# Interface chemistry of a minibinder for a Sel1 repeat protein

The target was a Sel1 repeat family protein from a Rhodospirillaceae bacterium, and the sequence used may represent a single domain of it. Its binding site was formed mostly by helices, with contributions from loops, and mixed aromatic and aliphatic surfaces with charged side chains and accessible backbone groups.

Target sequence: MRLYNQLRFTLIAGLIFTNPAQADYADGARAYDGGDYATAFTEWHRLAKEGDPAAQVSIASLYRGGIGRRVDLVQAAYWYSRAAEQGDAVAQMNLGEMYQHGWGVKRDNIEAFVWYDRAARRGKDWAAGQRDRLAKMMTGTALAAARKRLRKNP

The starting design was a 67-residue minibinder: MELEELEKELAKILYFKFQSKVDFLVRRSPGNPEKVKKYERKLEEFSDHYDKGDLDKLIEMYRELDE

A model of the two together, with the target as the first chain:
Amino acid sequence: MRLYNQLRFTLIAGLIFTNPAQADYADGARAYDGGDYATAFTEWHRLAKEGDPAAQVSIASLYRGGIGRRVDLVQAAYWYSRAAEQGDAVAQMNLGEMYQHGWGVKRDNIEAFVWYDRAARRGKDWAAGQRDRLAKMMTGTALAAARKRLRKNP
Amino acid sequence: MELEELEKELAKILYFKFQSKVDFLVRRSPGNPEKVKKYERKLEEFSDHYDKGDLDKLIEMYRELDE
């Protein structure tokens, strides 16, 4: 009885009050879990174009890993940038790494530091570690420029 | 192409695939912060071995992540 009532509630809520963007994201995730990467890409790409930061990260990760398609670091950086601008900490962390290494973007340690710091402030301890390692290799001038930018636009 | 250059390219490919796999594994662990931190530490360790050019360790860690 408990399982049947919960299933009925889920189905009714899905038909009447479901957020369409959240439902469509789950469709992509189910396709990914089943190994249907073409369907996952199609579902997430549409949502990513509509501005969904979780879908944008997922599309970027498919491009970066070459999952269901060829590796495309330029596209990965584009979609990580879209999600990072919206405050997605995973995207910020990944974008920082792409700038640190010049993957899909021109290498830029100031950009890398800035994006790692934003992710670190959102609880990404790994990004804080990467930021600190990067800071040890930056000139004092580059580090000051990065910190000035973060004071203006954290 | 020299062997060193081929090994660098393989290491880069492994890094992209490892990162992508970790991203999706973390997204499947929303209620388990200990598991999330574990994957993030694995990514940090992987990155260190990538910087050192330790291809054998990268291959080992990638295979272990699939298990």
């Amino acid at each position: 009885m408990r399982l049947y009532n919960q299933l009925r509630f889920t189905l009714i809520a899905g038909l009447i009050f479901t957020n369409p963007a959240q439902a469509d994201y789950a469709d992509g995730a189910r396709a990914y879990d089943g190994g249907d990467y073409a369907t996952a890409f199609t579902e997430w790409h549409r949502l990513a174009k509509e501005g969904d930061p979780a879908a944008q990260v997922s599309i970027a990760s498919l491009y970066r890993g070459g999952i269901g398609r060829r590796v495309d670091l330029v596209q990965a950086a584009y979609w990580y940038s879209r999600a990072a601008e919206q405050g997605d900490a995973v995207a910020q962390m990944n974008l920082g790494e792409m700038y640190q290494h010049g993957w899909g973007v021109k290498r830029d340690n100031i950009e890398a530091f800035v994006w790692y710091d934003r992710a670190a402030r959102r609880g990404k301890d790994w990004a804080a570690g990467q930021r600190d390692r990067l800071a040890k290799m930056m000139t004092g001038t580059a580090l000051a420029a990065a910190r000035k930018r973060l004071r203006k636009n954290p | 192409m020299e062997l060193e250059e081929l090994e660098k390219e393989l290491a880069k490919i492994l890094y992209f695939k490892f990162q992508s796999k970790v991203d999706f594994l973390v997204r499947r662990s929303p209620g388990n912060p200990e598991k999330v931190k574990k994957y993030e530490r694995k990514l940090e360790e992987f990155s260190d071995h990538y910087d050192k050019g330790d291809l054998d360790k990268l291959i080992e860690m990638y295979r272990e992540l699939d298990e």

Helix 1 of the binder supplied most of the starting interface, running from target W103 and E97, past S61, to Y32 and D33. Helix 2 met the target around K124, W126 and R133. Each round introduced one or more mutations into the parent sequence, meaning the best design up to that point. All structures and binding outcomes were predicted by computer, and none was measured.

## Helix 1 and the edge of helix 2

Round 1 tested Y15E/Q19Y. Binder Y15 lay against target E97 and W103, binder Q19 rested on target R64, and both hydrogen-bonded to E97. The result was a large predicted loss, and the variant could not be placed on the target with confidence. Replacing an aromatic ring with a carboxylate beside E97 may have caused repulsion, or the tyrosine at position 19 may have been too bulky, but the two effects could not be separated.

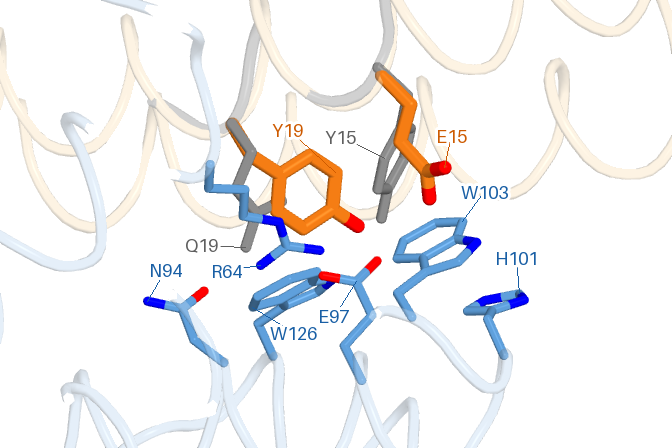
Y15E/Q19Y is overlaid on the parent's pose, with old side chains in gray, new ones in orange, and target residues, including R64, E97 and W103, in blue. Throughout, dashed lines are the polar contacts of just the one model drawn; the text goes by what most predictions agree on, which may be fewer bonds.

In round 2, F24Y added a hydroxyl to a ring that sat among target Y32, W44, S58, S61 and L62. The variant ranked higher and became the parent sequence. The tyrosine stayed against Y32 and W44 and now also met A29 and D33, hydrogen-bonding to D33 and to the backbone of A29. Elsewhere, binder R27 gained contact with target Y25 and A54, while binder Q19 lost its bond to target E97. The gain probably arose because this aromatic pocket had polar partners for a hydroxyl at its rim.

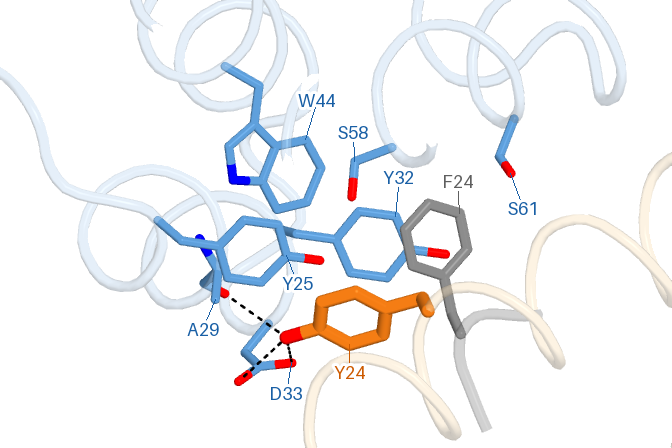
F24Y is shown with target A29, Y32, D33 and W44.

Round 3 moved to helix 2, where E40W replaced a glutamate that formed a salt bridge with target K124. It came out behind in the prediction. The tryptophan lay against target M93, and binder D51 picked up a salt bridge to target R133, but these contacts apparently did not repay the loss of the original charge pair.

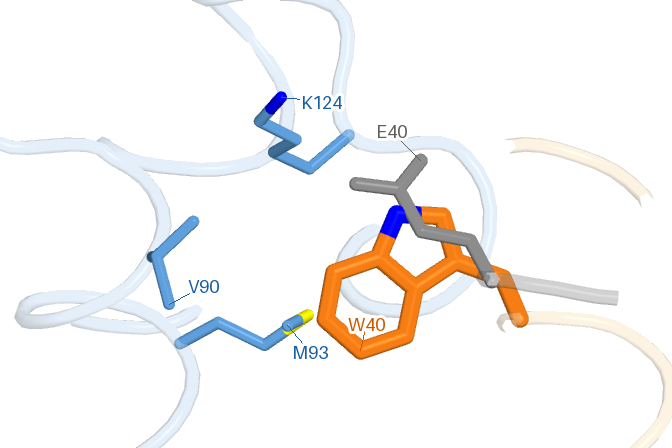
E40W is shown beside target V90, M93 and K124.

## The middle of helix 1

Round 4 combined Q19N/R28K/P33E. In the parent sequence, Q19 rested on target R64 and hydrogen-bonded to Y80 and N94, R28 paired with target D33, and P33 had no lasting contact with the target. The ranking was essentially unchanged, and the parent was retained. N19 kept the R64 contact without the hydrogen bonds, K28 preserved the salt bridge, and binder E33 found no steady partner. Lysine thus seemed able to supply the charge at position 28, although it was not tested alone.

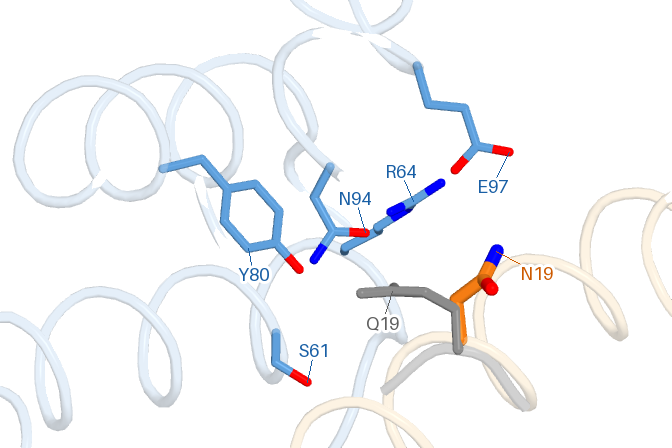
The Q19N mutation of round 4 is shown with target R64, Y80 and N94.

Round 5 isolated Q19N, shortening the amide side chain that reached target R64, Y80 and N94. It too came out about level in the prediction and was not carried forward. Again only the R64 contact remained, suggesting that the glutamine's hydrogen bonds added little in this background, perhaps because they merely replaced bonds to water.

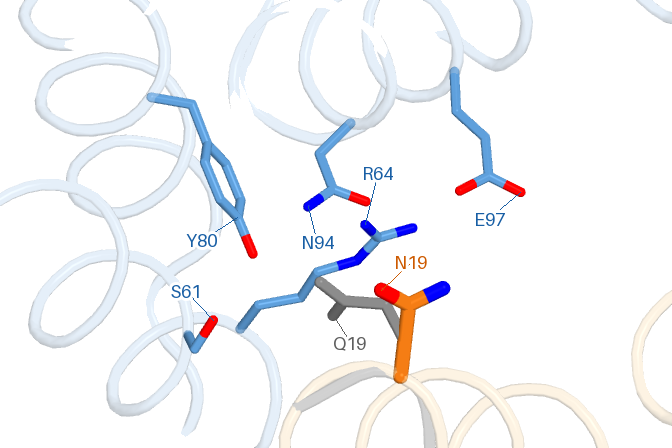
Q19N alone is shown among target S61, R64, Y80, N94 and E97.

In round 6, F16Y placed a hydroxyl on the ring lodged against target R64, L73 and W103. This was predicted to destabilize the complex severely, and no reliable binding geometry emerged. The likely explanation was a snug, largely nonpolar pocket that offered the hydroxyl neither room nor a partner, unlike the pocket around binder position 24.

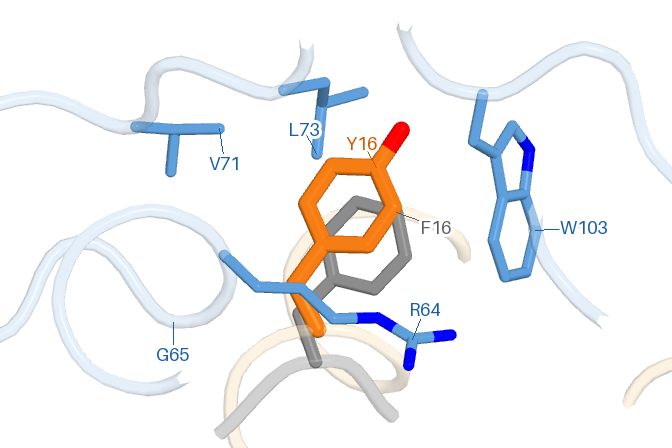
F16Y is shown with target R64, V71, L73 and W103.

Round 7 tested F16Y/K21I/R28Y. Besides altering that same ring, it replaced K21, which only grazed target Y32, and R28, the partner of target D33. The variant ranked far lower and had no dependable placement. Since F16Y alone had been enough to cause a large loss, little could be learned about the other two mutations, except that they did not rescue it.

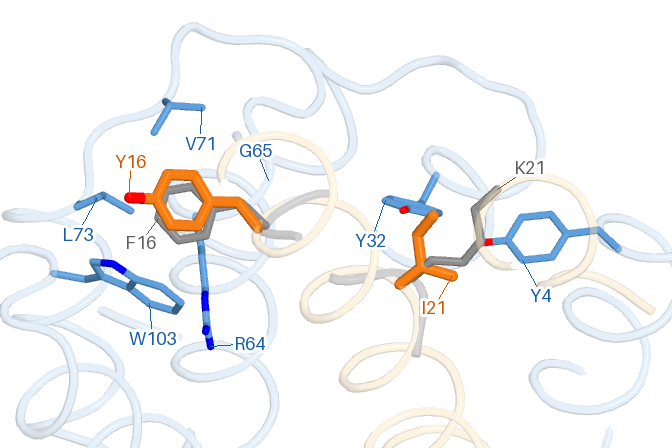
F16Y and K21I are shown with target residues including Y32, R64, L73 and W103.

Round 8 introduced S20N at a serine that sat against target S61 and hydrogen-bonded to its backbone. A large predicted loss followed, leaving the bound arrangement uncertain. The binder helix probably approached the target too closely here to accommodate the larger asparagine, despite its ability to form hydrogen bonds.

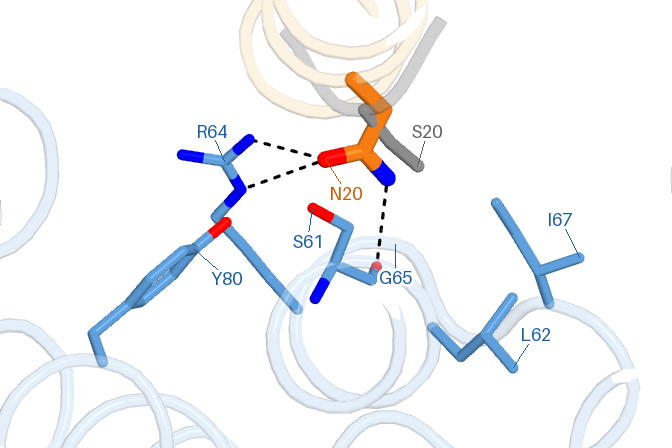
S20N is shown near target S61, L62, R64 and G65.

## The flanks of the helix 1 contact

In round 9, R27L replaced an arginine that touched target Y25 and A54 and formed a salt bridge with D88. The mutation was predicted to stabilize the complex and joined F24Y in the parent sequence. Leucine settled against target A54 and V57. A compact hydrocarbon side chain presumably suited this nonpolar patch better than a long, flexible, charged one, even at the cost of the salt bridge.

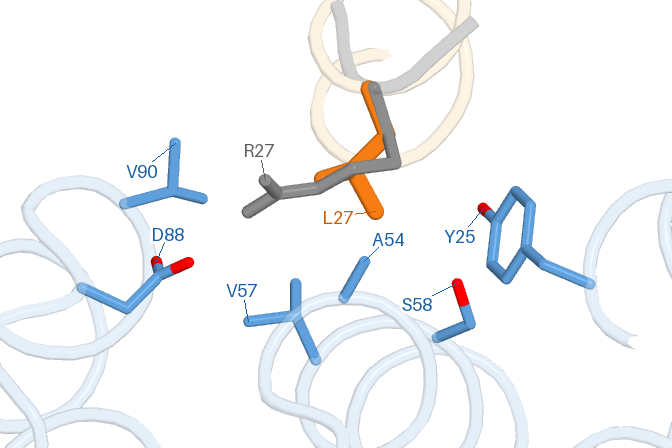
R27L is shown with target Y25, A54, V57 and D88.

Round 10 tested K17H, where the lysine lay along target G65 and hydrogen-bonded to its backbone. The variant ranked lower. Histidine kept both interactions and also reached target I67, while binder D23 gained contact with target V90 and binder E40 ceased to rest against target K124. These changes did not clearly explain the loss.

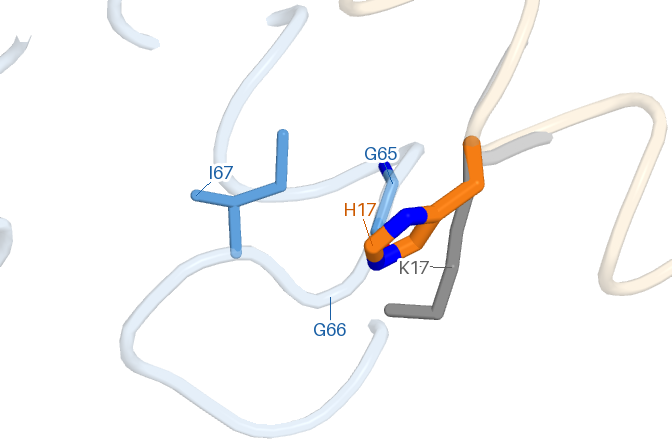
K17H is shown beside the target loop residues G65, G66 and I67.

Round 11 combined Q19N/M61L. Binder Q19 now touched target R64 and hydrogen-bonded to N94, whereas binder M61, in helix 3, made no persistent contact with the target. The pair came out ahead in the prediction, and both mutations were carried forward. N19 remained against R64 and hydrogen-bonded to both R64 and N94, while L61 still had no steady target partner. Q19N had been neutral in an earlier parent, so the gain could have reflected its new background, an effect of L61 within the binder, or both.

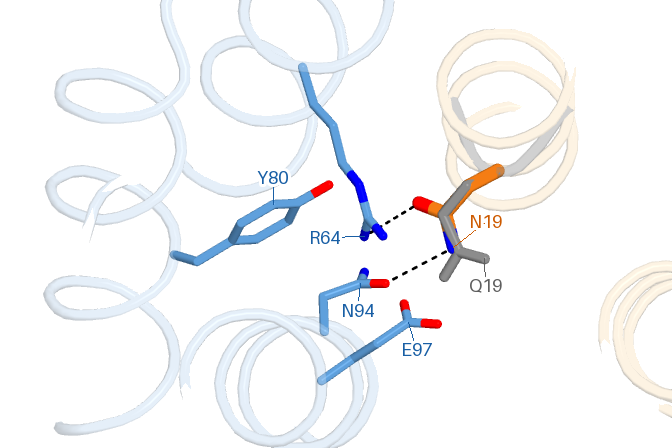
The Q19N mutation of round 11 is shown with target R64, Y80, N94 and E97.

In round 12, L27Y put an aromatic ring in place of the leucine resting on target A54 and V57. This gave a predicted loss, although tyrosine retained those contacts, reached target V90 and hydrogen-bonded to D88. Both arginine and tyrosine had therefore engaged D88 yet ranked below leucine. A close nonpolar fit seemed to matter more here than a polar link, which carries the cost of removing water from the carboxylate.

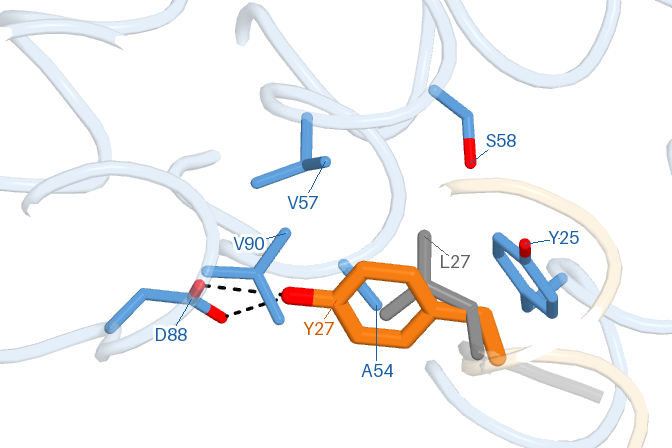
L27Y is shown among target A54, V57, D88 and V90.

## Polar contacts along helix 1

Round 13 tested D23S at an aspartate that touched target V57 and hydrogen-bonded to Y80 and N94. The mutation was predicted to destabilize the complex. Serine only brushed target S61, V90 and N94, and was probably too short to reach the hydrogen-bond donors that the carboxylate had engaged.

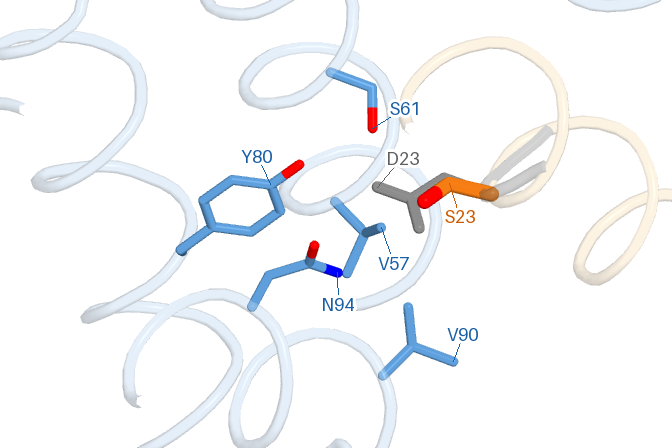
D23S is shown with target V57, S61, Y80, V90 and N94.

Round 14 introduced K17S, shortening the residue that lay on target G65 and bonded to its backbone. The variant came out behind in the prediction. Serine lost the hydrogen bond and scarcely reached G65, and binder K12 no longer rested on target W103. Together with K17H, this suggested that the loop favored the length, flexibility or charge of lysine.

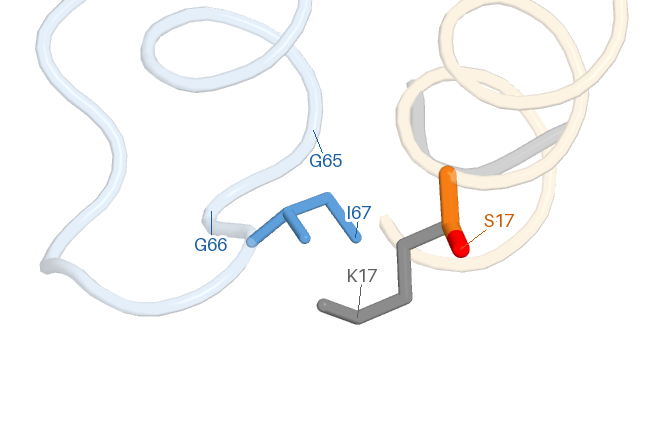
K17S is shown next to target G65, G66 and I67.

In round 15, S20D placed a carboxylate where serine had nestled against target S61 and bonded to its backbone. It ranked far lower, and no trustworthy model of the complex resulted. Because neutral asparagine had fared similarly, size was the simplest shared explanation, with burial of a charge a possible further penalty.

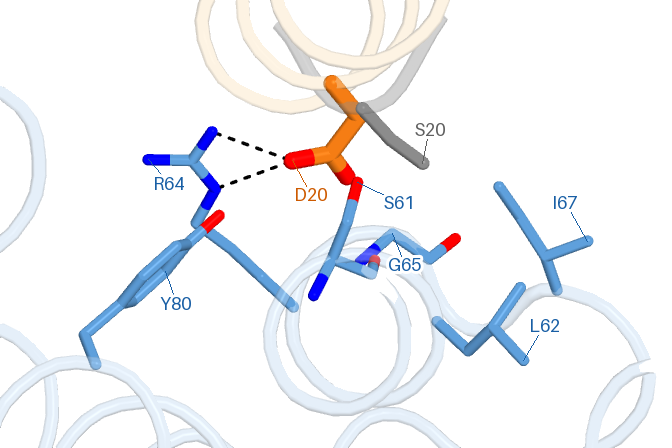
S20D is shown with target S61, L62, R64 and G65.

## The contacts at target W103 and W126

Round 16 tested K12E/L43F/E44A. Binder K12 lay against target W103, while in helix 2, L43 made only glancing contact with target M93 and E44 rested on target W126. The combination produced a predicted gain and was kept. F43 now lay against W126, whereas E12 and A44 only skimmed W103 and W126, respectively. Binder D23 also lost its packing against target V57, as did binder E40 against target K124. Aromatic contact between F43 and W126, perhaps given room by the smaller A44, was a plausible cause, but none of the three mutations was tested alone.

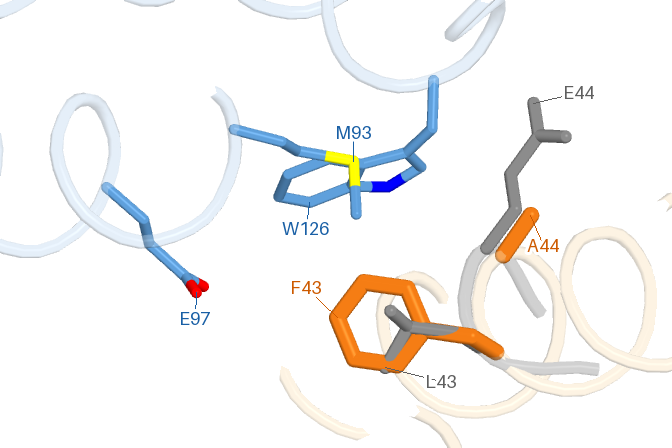
L43F and E44A are shown with target M93, E97 and W126.

## The interface as a whole

The best design was that of round 16, which carried K12E/Q19N/F24Y/R27L/L43F/E44A/M61L. It ranked far higher than the starting design, and its interface was predicted with confidence.

Final sequence: MELEELEKELAEILYFKFNSKVDYLVLRSPGNPEKVKKYERKFAEFSDHYDKGDLDKLIELYRELDE

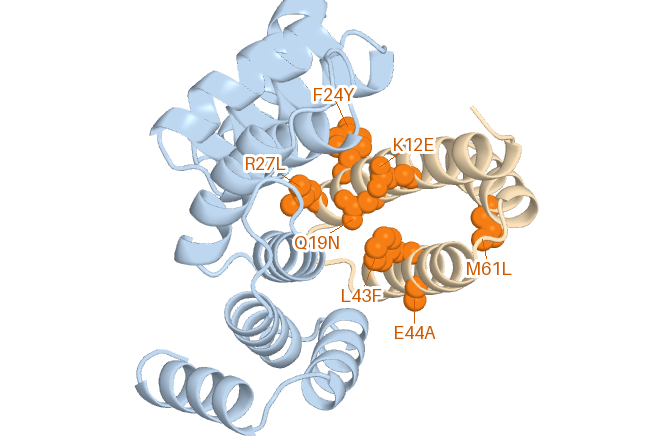
The whole final complex is shown with the target in pale blue, the binder in pale orange, and side chains that differ from the start as orange spheres.

The predictions favored a binder whose first helix carried most of the interface. Its most sensitive positions were 16, where phenylalanine fitted against target R64, L73 and W103, and 20, where a small serine met target S61. Position 24 favored tyrosine, combining aromatic packing with hydrogen bonds to target A29 and D33, and position 27 favored leucine against target A54 and V57. The preferred polar contacts were lysine at 17 for the target G65 backbone and aspartate at 23 for target Y80 and N94. Either amide served at 19, while the best design retained Y15 against target E97 and W103 and a positive charge at 28 opposite target D33.

On helix 2, the best design presented F43 and S47 to target W126, surrounded by salt bridges from binder K37, E40 and D51 to target D125, K124 and R133, respectively. Of these binder positions only 40 was varied alone, and it favored glutamate over tryptophan.

The predictions weighed most heavily against a hydroxyl on the ring at 16, larger polar residues at 20, and the Y15E/Q19Y pair. They also disfavored histidine or serine at 17, serine at 23, and arginine or tyrosine at 27. Added contacts alone did not ensure a predicted gain, which appeared to depend on matching each side chain's size and polarity to its own part of the site.